Engineer: How does a helical minibinder cover a site that mixes exposed hydrophobic side chains with loops whose polar groups need partners? The target is a MoaD/ThiS family protein from Chloroflexota.

Target sequence: MSEITVSISYFNILASYAGTRKVEVSLPEGATLRHVVEHLDKNASQQLHQVLFQKGEFSKYIKIFLNQQLVGEGRLETPLKNGDEMMIFPAIAGG

Starting binder: SEREKEMEALEQLIKVIRNQIILVEEDIAKGKASKETKKYYRKLKKALKKLERAAKKGEADKKLQAKASKLMDRMRKAILKDIKEQMKKENQ

Here is the predicted structure of the unmutated complex.
Amino acid sequence: MSEITVSISYFNILASYAGTRKVEVSLPEGATLRHVVEHLDKNASQQLHQVLFQKGEFSKYIKIFLNQQLVGEGRLETPLKNGDEMMIFPAIAGG
Amino acid sequence: SEREKEMEALEQLIKVIRNQIILVEEDIAKGKASKETKKYYRKLKKALKKLERAAKKGEADKKLQAKASKLMDRMRKAILKDIKEQMKKENQ
Repeated sequence: MSEITVSISYFNILASYAGTRKVEVSLPEGATLRHVVEHLDKNASQQLHQVLFQKGEFSKYIKIFLNQQLVGEGRLETPLKNGDEMMIFPAIAGG
Repeated sequence: SEREKEMEALEQLIKVIRNQIILVEEDIAKGKASKETKKYYRKLKKALKKLERAAKKGEADKKLQAKASKLMDRMRKAILKDIKEQMKKENQ
């Protein structure tokens, strides 16, 4: 019974592209941000995907807040816990 | 209750605006933000302070929330334009 649930919130134009303001994602226990990125790659609408991904990779112009804390770039192995909340935001400075 | 839901919406809006402001201030510090983005940043920061005061008083102030949401939407559109310009520079 590997089950954690995390949430992803979208705002303004990104919520329009996603078709929802919030989605809950079920992931295996021990999941990391990589699992969330893979979920988005597979499941995001075309409009959302074009913003989130560039040249087949997660866009450096997209930032993630995990429980109100900005996640550093390239930290895909950041572990997740049940009930974690993510917010996704655009930013101009990639790194 | 209905009041509790209204206050939850206000608190959520405040969190969203704070997060975007953290990011855009870094963009500004690095010289990446356009004049348009900086214009809406300044207006939004002022609106955020008013939202924070309303939240402290327990007042939902839907008119102020709508104004702040519109300002954030305009700033995000300007940011997306700035991102497109940054991407053009990287492709040269």

Analyst: Every structure and effect here comes from computational prediction, with nothing measured. Binder helix 1 lies across the target's strands, while helix 3 runs along neighbouring loops.

Engineer: Take Lys15Thr+Leu23Trp, in helix 1. Lys15 rests against target Gln68, and Leu23 sits among target Lys63, Phe65, Leu70, Phe89 and Ala91.

Analyst: That is expected to hurt badly, so the starting design stays. No reliable binding arrangement emerges. Tryptophan may overfill the leucine's space, though losing the lysine could also matter.

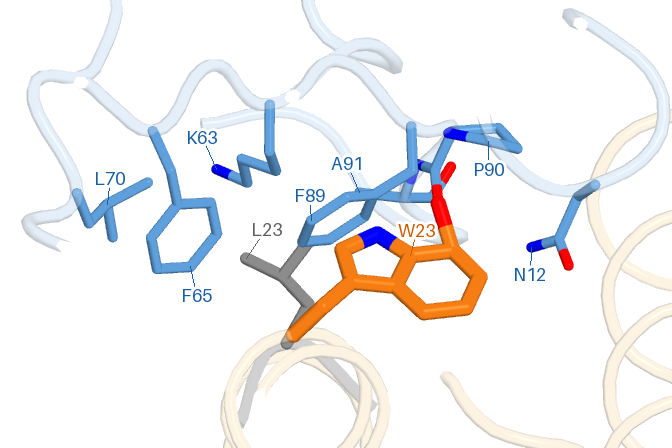
Leu23Trp is shown near target Phe65, Leu70 and Phe89, with the old side chain gray, the new one orange and target residues blue. In every panel, a dashed line is a polar contact in that particular model; a bond that most other predictions lack is treated as absent in the text.

Engineer: What about Val16Gly+Ser69Asn? Val16 contacts target Phe11 and Phe89, while Ser69, in helix 3, grazes target Asn12.

Analyst: The pair is expected to help and becomes the running best. Gly16 only brushes target Phe11, Met87 and Phe89, and Asn69 makes a backbone hydrogen bond with target Asn12. The benefit could come from that bond, from less crowding under helix 1, or both.

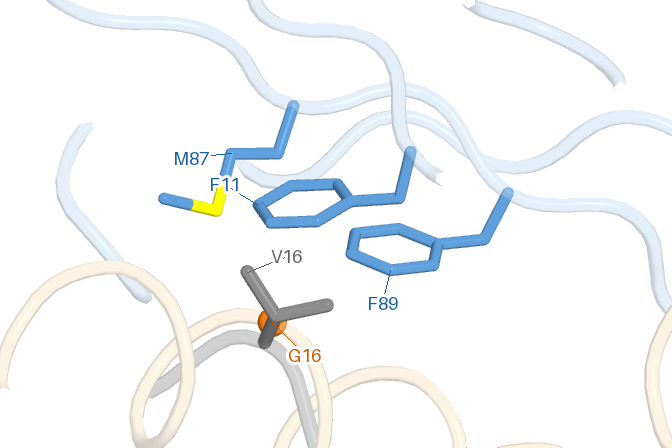
Val16Gly is shown with target Phe11, Met87 and Phe89.

Engineer: And Ile22Val+Asp73Glu? Ile22 in helix 1 touches target Phe65, and Asp73 in helix 3 touches target Asn12.

Analyst: This variant is expected to hurt and is dropped. Both replacements keep their partners, so the contacts leave the decline unexplained.

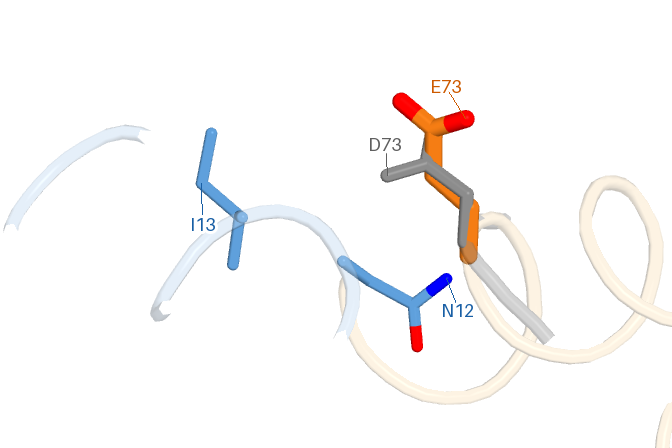
Asp73Glu appears beside target Asn12 and Ile13.

Engineer: Consider Gly16Ala+Glu90Tyr. Gly16 skims the target's hydrophobic face. Glu90, ending helix 3, forms a salt bridge with target Lys60 and a hydrogen bond with target Tyr61.

Analyst: Together they are expected to hurt severely, and the binder cannot be placed with confidence. Tyrosine gives up the charge pairing, and alanine adds bulk close to the target. Either might be responsible.

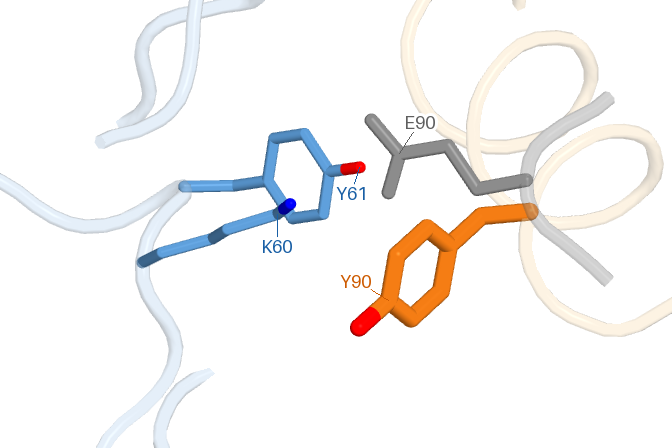
Glu90Tyr is overlaid on the earlier design's pose, near target Lys60 and Tyr61.

Engineer: What does Asp73Thr do alone, where aspartate leans on target Asn12?

Analyst: It is expected to hurt. Thr73 hydrogen-bonds to target Asn12, but binder Asn69 loses its backbone bond to that residue. The new bond may come at the expense of a better arrangement around this loop.

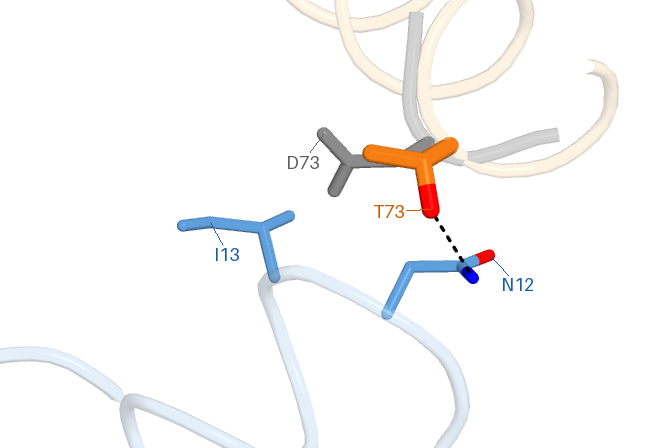
Asp73Thr is drawn with target Asn12 and Ile13.

Engineer: How about Glu8Ala, at a helix 1 position with no lasting target contact?

Analyst: Little change is expected, and the running best stands. Alanine makes no steady contact either, which probably explains the indifference, although binder Gln12 gains a hydrogen bond to target Ser9.

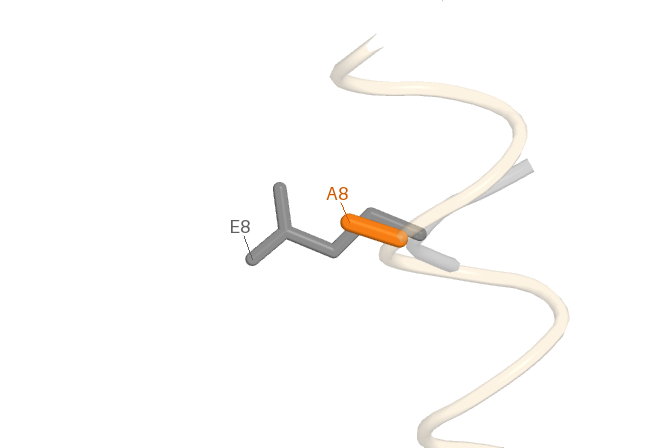
Glu8Ala is shown with no target residue near enough to draw.

Engineer: What comes of Asn69Ser+Glu90Leu, both in helix 3? Asn69 has its backbone bond with target Asn12, and Glu90 pairs with target Lys60 and Tyr61.

Analyst: This variant is expected to hurt a great deal, and the binder's position on the target becomes uncertain. Leucine can form neither the salt bridge nor the hydrogen bond. Both variants that replace Glu90 fare far worse, which suggests the acid matters, though it is not changed alone in either.

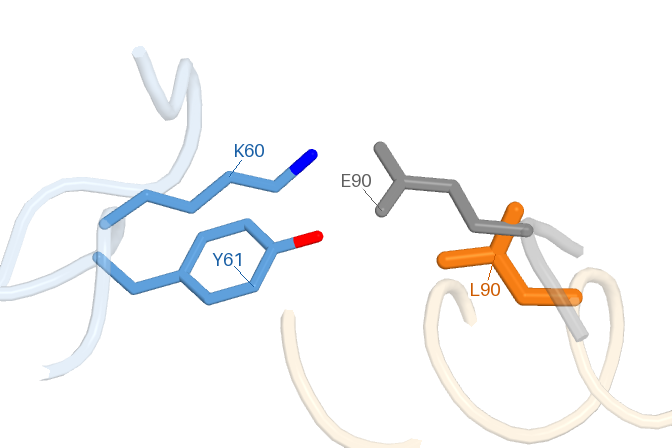
Glu90Leu is overlaid on the earlier design's pose, beside target Lys60 and Tyr61.

Engineer: And Gln12Met+Ile79Gln? Gln12 in helix 1 grazes target Phe11 and Met87, while Ile79 in helix 3 lies against target Pro90 and Ile92.

Analyst: The expected effect is about neutral, so neither is kept. Met12 settles against target Met87, but Gln79 retains only a light touch on target Pro90. A hydrophobic gain on one helix may offset a loss on the other.

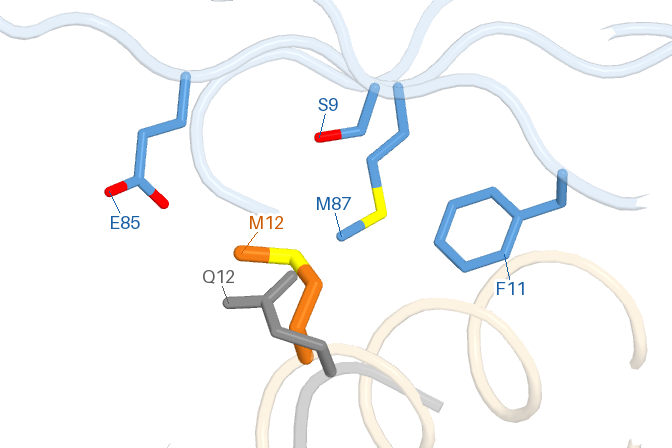
Gln12Met appears with target Ser9, Phe11 and Met87.

Engineer: Gln12Phe+Lys32Leu changes that same glutamine, plus a loop lysine resting on target Ile92 and Ala93. What happens?

Analyst: This combination is expected to help, and both mutations join the running best. Phe12 contacts target Ser9, Phe11 and Met87, while Leu32 keeps the lysine's partners. The ring plausibly covers the hydrophobic patch better than glutamine, though this variant cannot separate the two mutations.

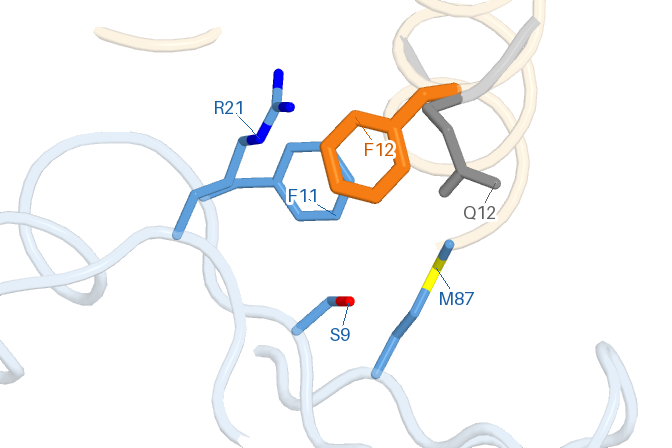
Gln12Phe is shown with target Ser9, Phe11 and Met87.

Engineer: What of Asn19Glu+Asp73Asn? Asn19 in helix 1 lies on target Phe65 and Phe89 and hydrogen-bonds to target Gln68. Asp73 touches target Asn12.

Analyst: They are expected to hurt greatly. Glu19 keeps the aromatic contacts but loses the hydrogen bond. Asn73 bonds to the backbone of target Ile13, while binder Asn69 loses its bond to target Asn12. An unpaired charge against aromatic rings is a plausible cost, but the loop changes may contribute.

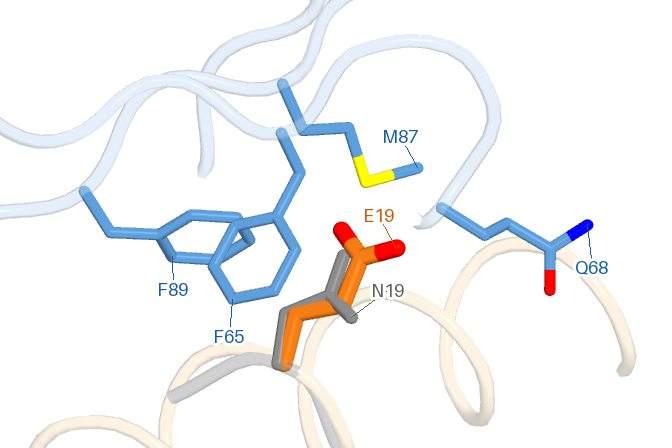
Asn19Glu is drawn among target Phe65, Gln68 and Phe89.

Engineer: Leu23Thr+Leu32Ala shortens two leucines, the first in the patch around target Phe65 and Phe89, the second against target Ile92 and Ala93. How does it fare?

Analyst: It is expected to hurt sharply. Ala32 keeps both partners, but Thr23 reaches only target Lys63 and Phe65, losing Leu70, Phe89 and Ala91. That suggests threonine is too short and polar for the patch, although it is not changed alone.

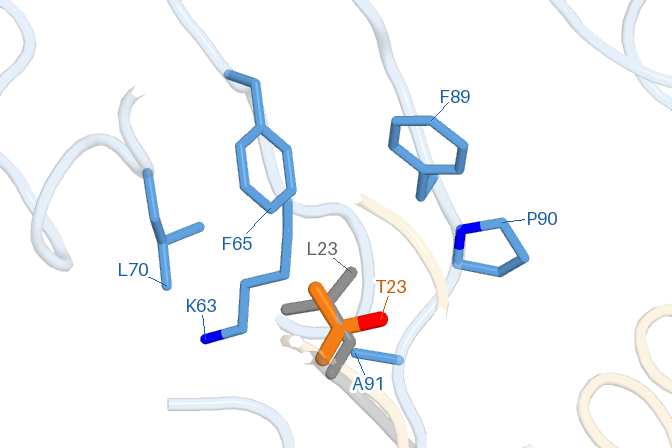
Leu23Thr appears with target Lys63, Phe65, Leu70 and Phe89.

Engineer: And Phe12Tyr+Asp82Ser? Phe12 covers target Ser9, Phe11 and Met87, and Asp82 in helix 3 meets target Ile92.

Analyst: This pair is expected to hurt. Tyr12 keeps target Phe11 but trades Ser9 and Met87 for Arg21 and a hydrogen bond to the Tyr10 backbone. Ser82 still meets target Ile92, though binder Ile83 no longer does. The tyrosine hydroxyl may draw the ring off its patch, or the loss along helix 3 may matter.

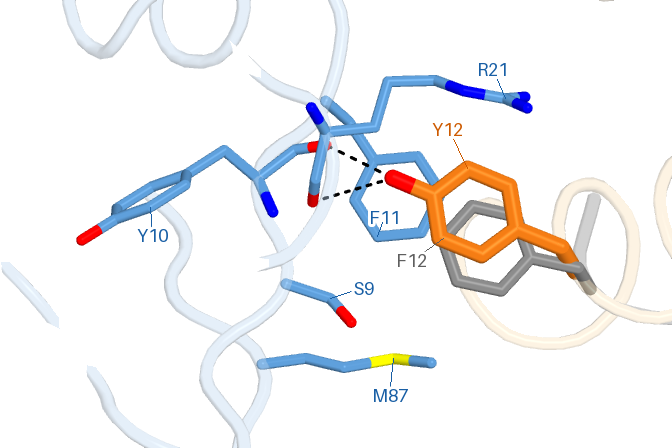
Phe12Tyr is shown near target Tyr10, Phe11, Arg21 and Met87.

Engineer: What about Glu25Lys+Leu32Lys? Glu25 in helix 1 has no steady target partner, and Leu32 touches target Ile92 and Ala93.

Analyst: No real difference is expected, so the running best is unchanged. Lys25 stays unengaged, and Lys32 keeps both contacts. Since restoring that lysine seems to cost little, binder Phe12 probably supplies most of the earlier pair's benefit.

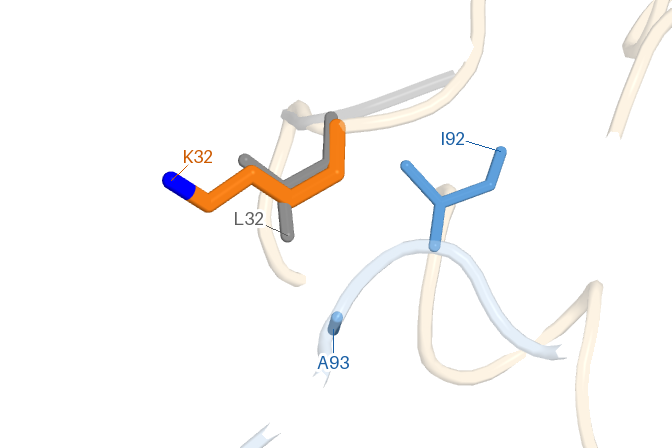
Leu32Lys is drawn beside target Ile92 and Ala93.

Engineer: Does Leu13Gln matter? That helix 1 leucine makes no persistent target contact.

Analyst: It is expected to leave things much as they are, and is not retained. Glutamine also finds no steady partner, so the position likely contributes little to the interface.

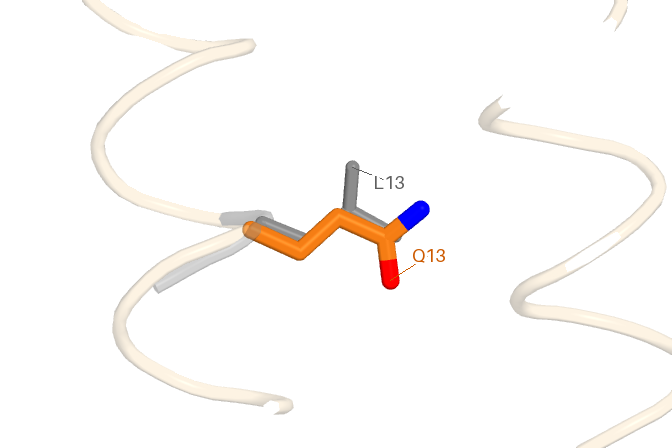
Leu13Gln appears without any target residue close enough to show.

Engineer: Consider Lys15Glu+Leu23Arg. Lys15 now touches target Gln68 and Met87, and Leu23 occupies the patch around target Phe65, Leu70 and Phe89.

Analyst: These are expected to hurt heavily, leaving no dependable model of the complex. Arginine would bring charge into a hydrophobic patch beside target Lys63, a likely penalty, although the charge reversal at binder position 15 may share the blame.

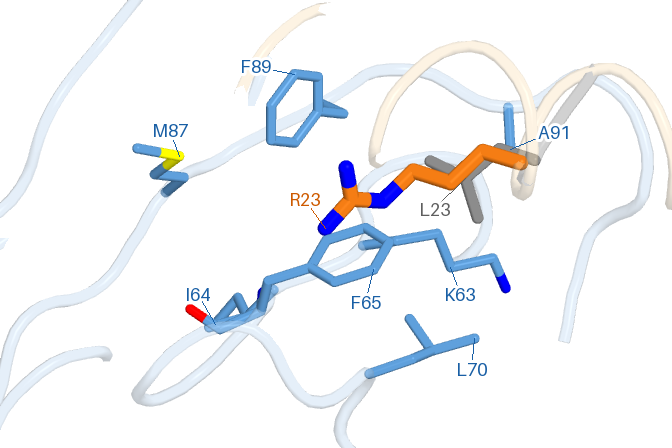
Leu23Arg is overlaid on the earlier design's pose, among target Lys63, Phe65, Leu70 and Phe89.

Engineer: And Arg76Gln? This helix 3 arginine lies against target Phe11, Asn12 and Pro90.

Analyst: The mutation is expected to help and enters the running best. Gln76 hydrogen-bonds to the backbone of target Ile13 and Leu14 and contacts target Ile13 and Pro90. Binder Asn69 also regains its backbone bond with target Asn12. The shorter, neutral amide probably fits this stretch of backbone better than arginine does.

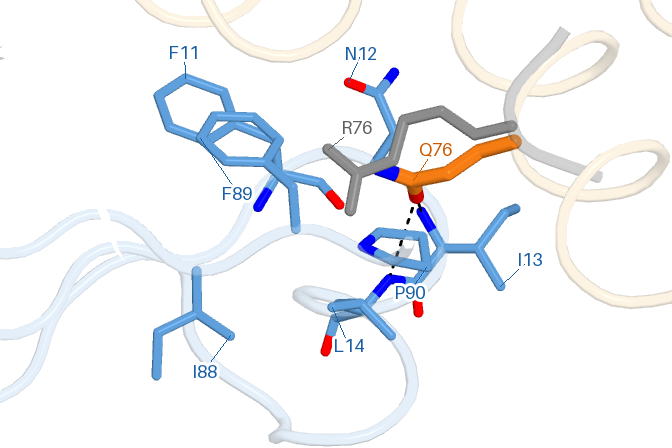
Arg76Gln is shown with target Asn12, Ile13, Leu14 and Pro90.

Engineer: Which design comes out best overall?

Analyst: The one carrying Gln12Phe+Val16Gly+Lys32Leu+Ser69Asn+Arg76Gln, whose interface is confidently modelled and predicted to be far better than the starting one.

Final binder: SEREKEMEALEFLIKGIRNQIILVEEDIAKGLASKETKKYYRKLKKALKKLERAAKKGEADKKLQAKANKLMDRMQKAILKDIKEQMKKENQ

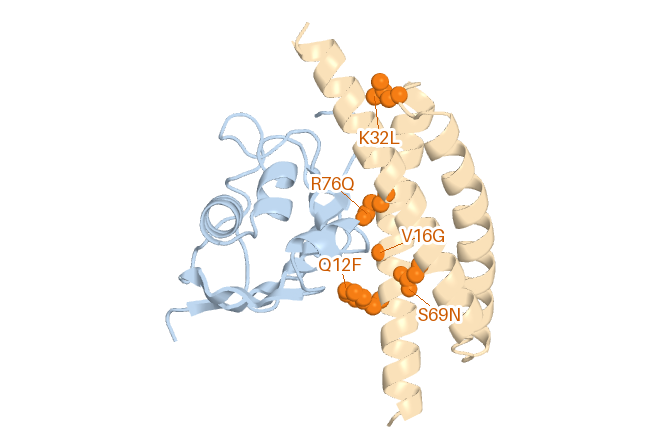
The whole final complex shows the target in pale blue, the binder in pale orange and the side chains that differ from the start as orange spheres.

Engineer: So what does this target want from a binder?

Analyst: On helix 1, the predictions favor a close fit to the hydrophobic strands: phenylalanine at 12, glycine at 16, a neutral amide at 19 and leucine at 23, with Lys15 and Ile22 alongside. Binder Gln20 and Asp27 bond to the backbone of the target's tail, though no variant tests them. Loop position 32 accepts leucine or lysine.

On helix 3, they favor Asn69, Asp73 and Gln76 for hydrogen bonds to target Asn12 through Leu14, and Glu90 to pair with target Lys60 and Tyr61.

They disfavor threonine at binder position 73. On the less certain evidence of paired mutations, they also argue against glutamate at 19 or 73, tyrosine at 12, losing the acid at 90, and a much larger, small polar or charged side chain at 23.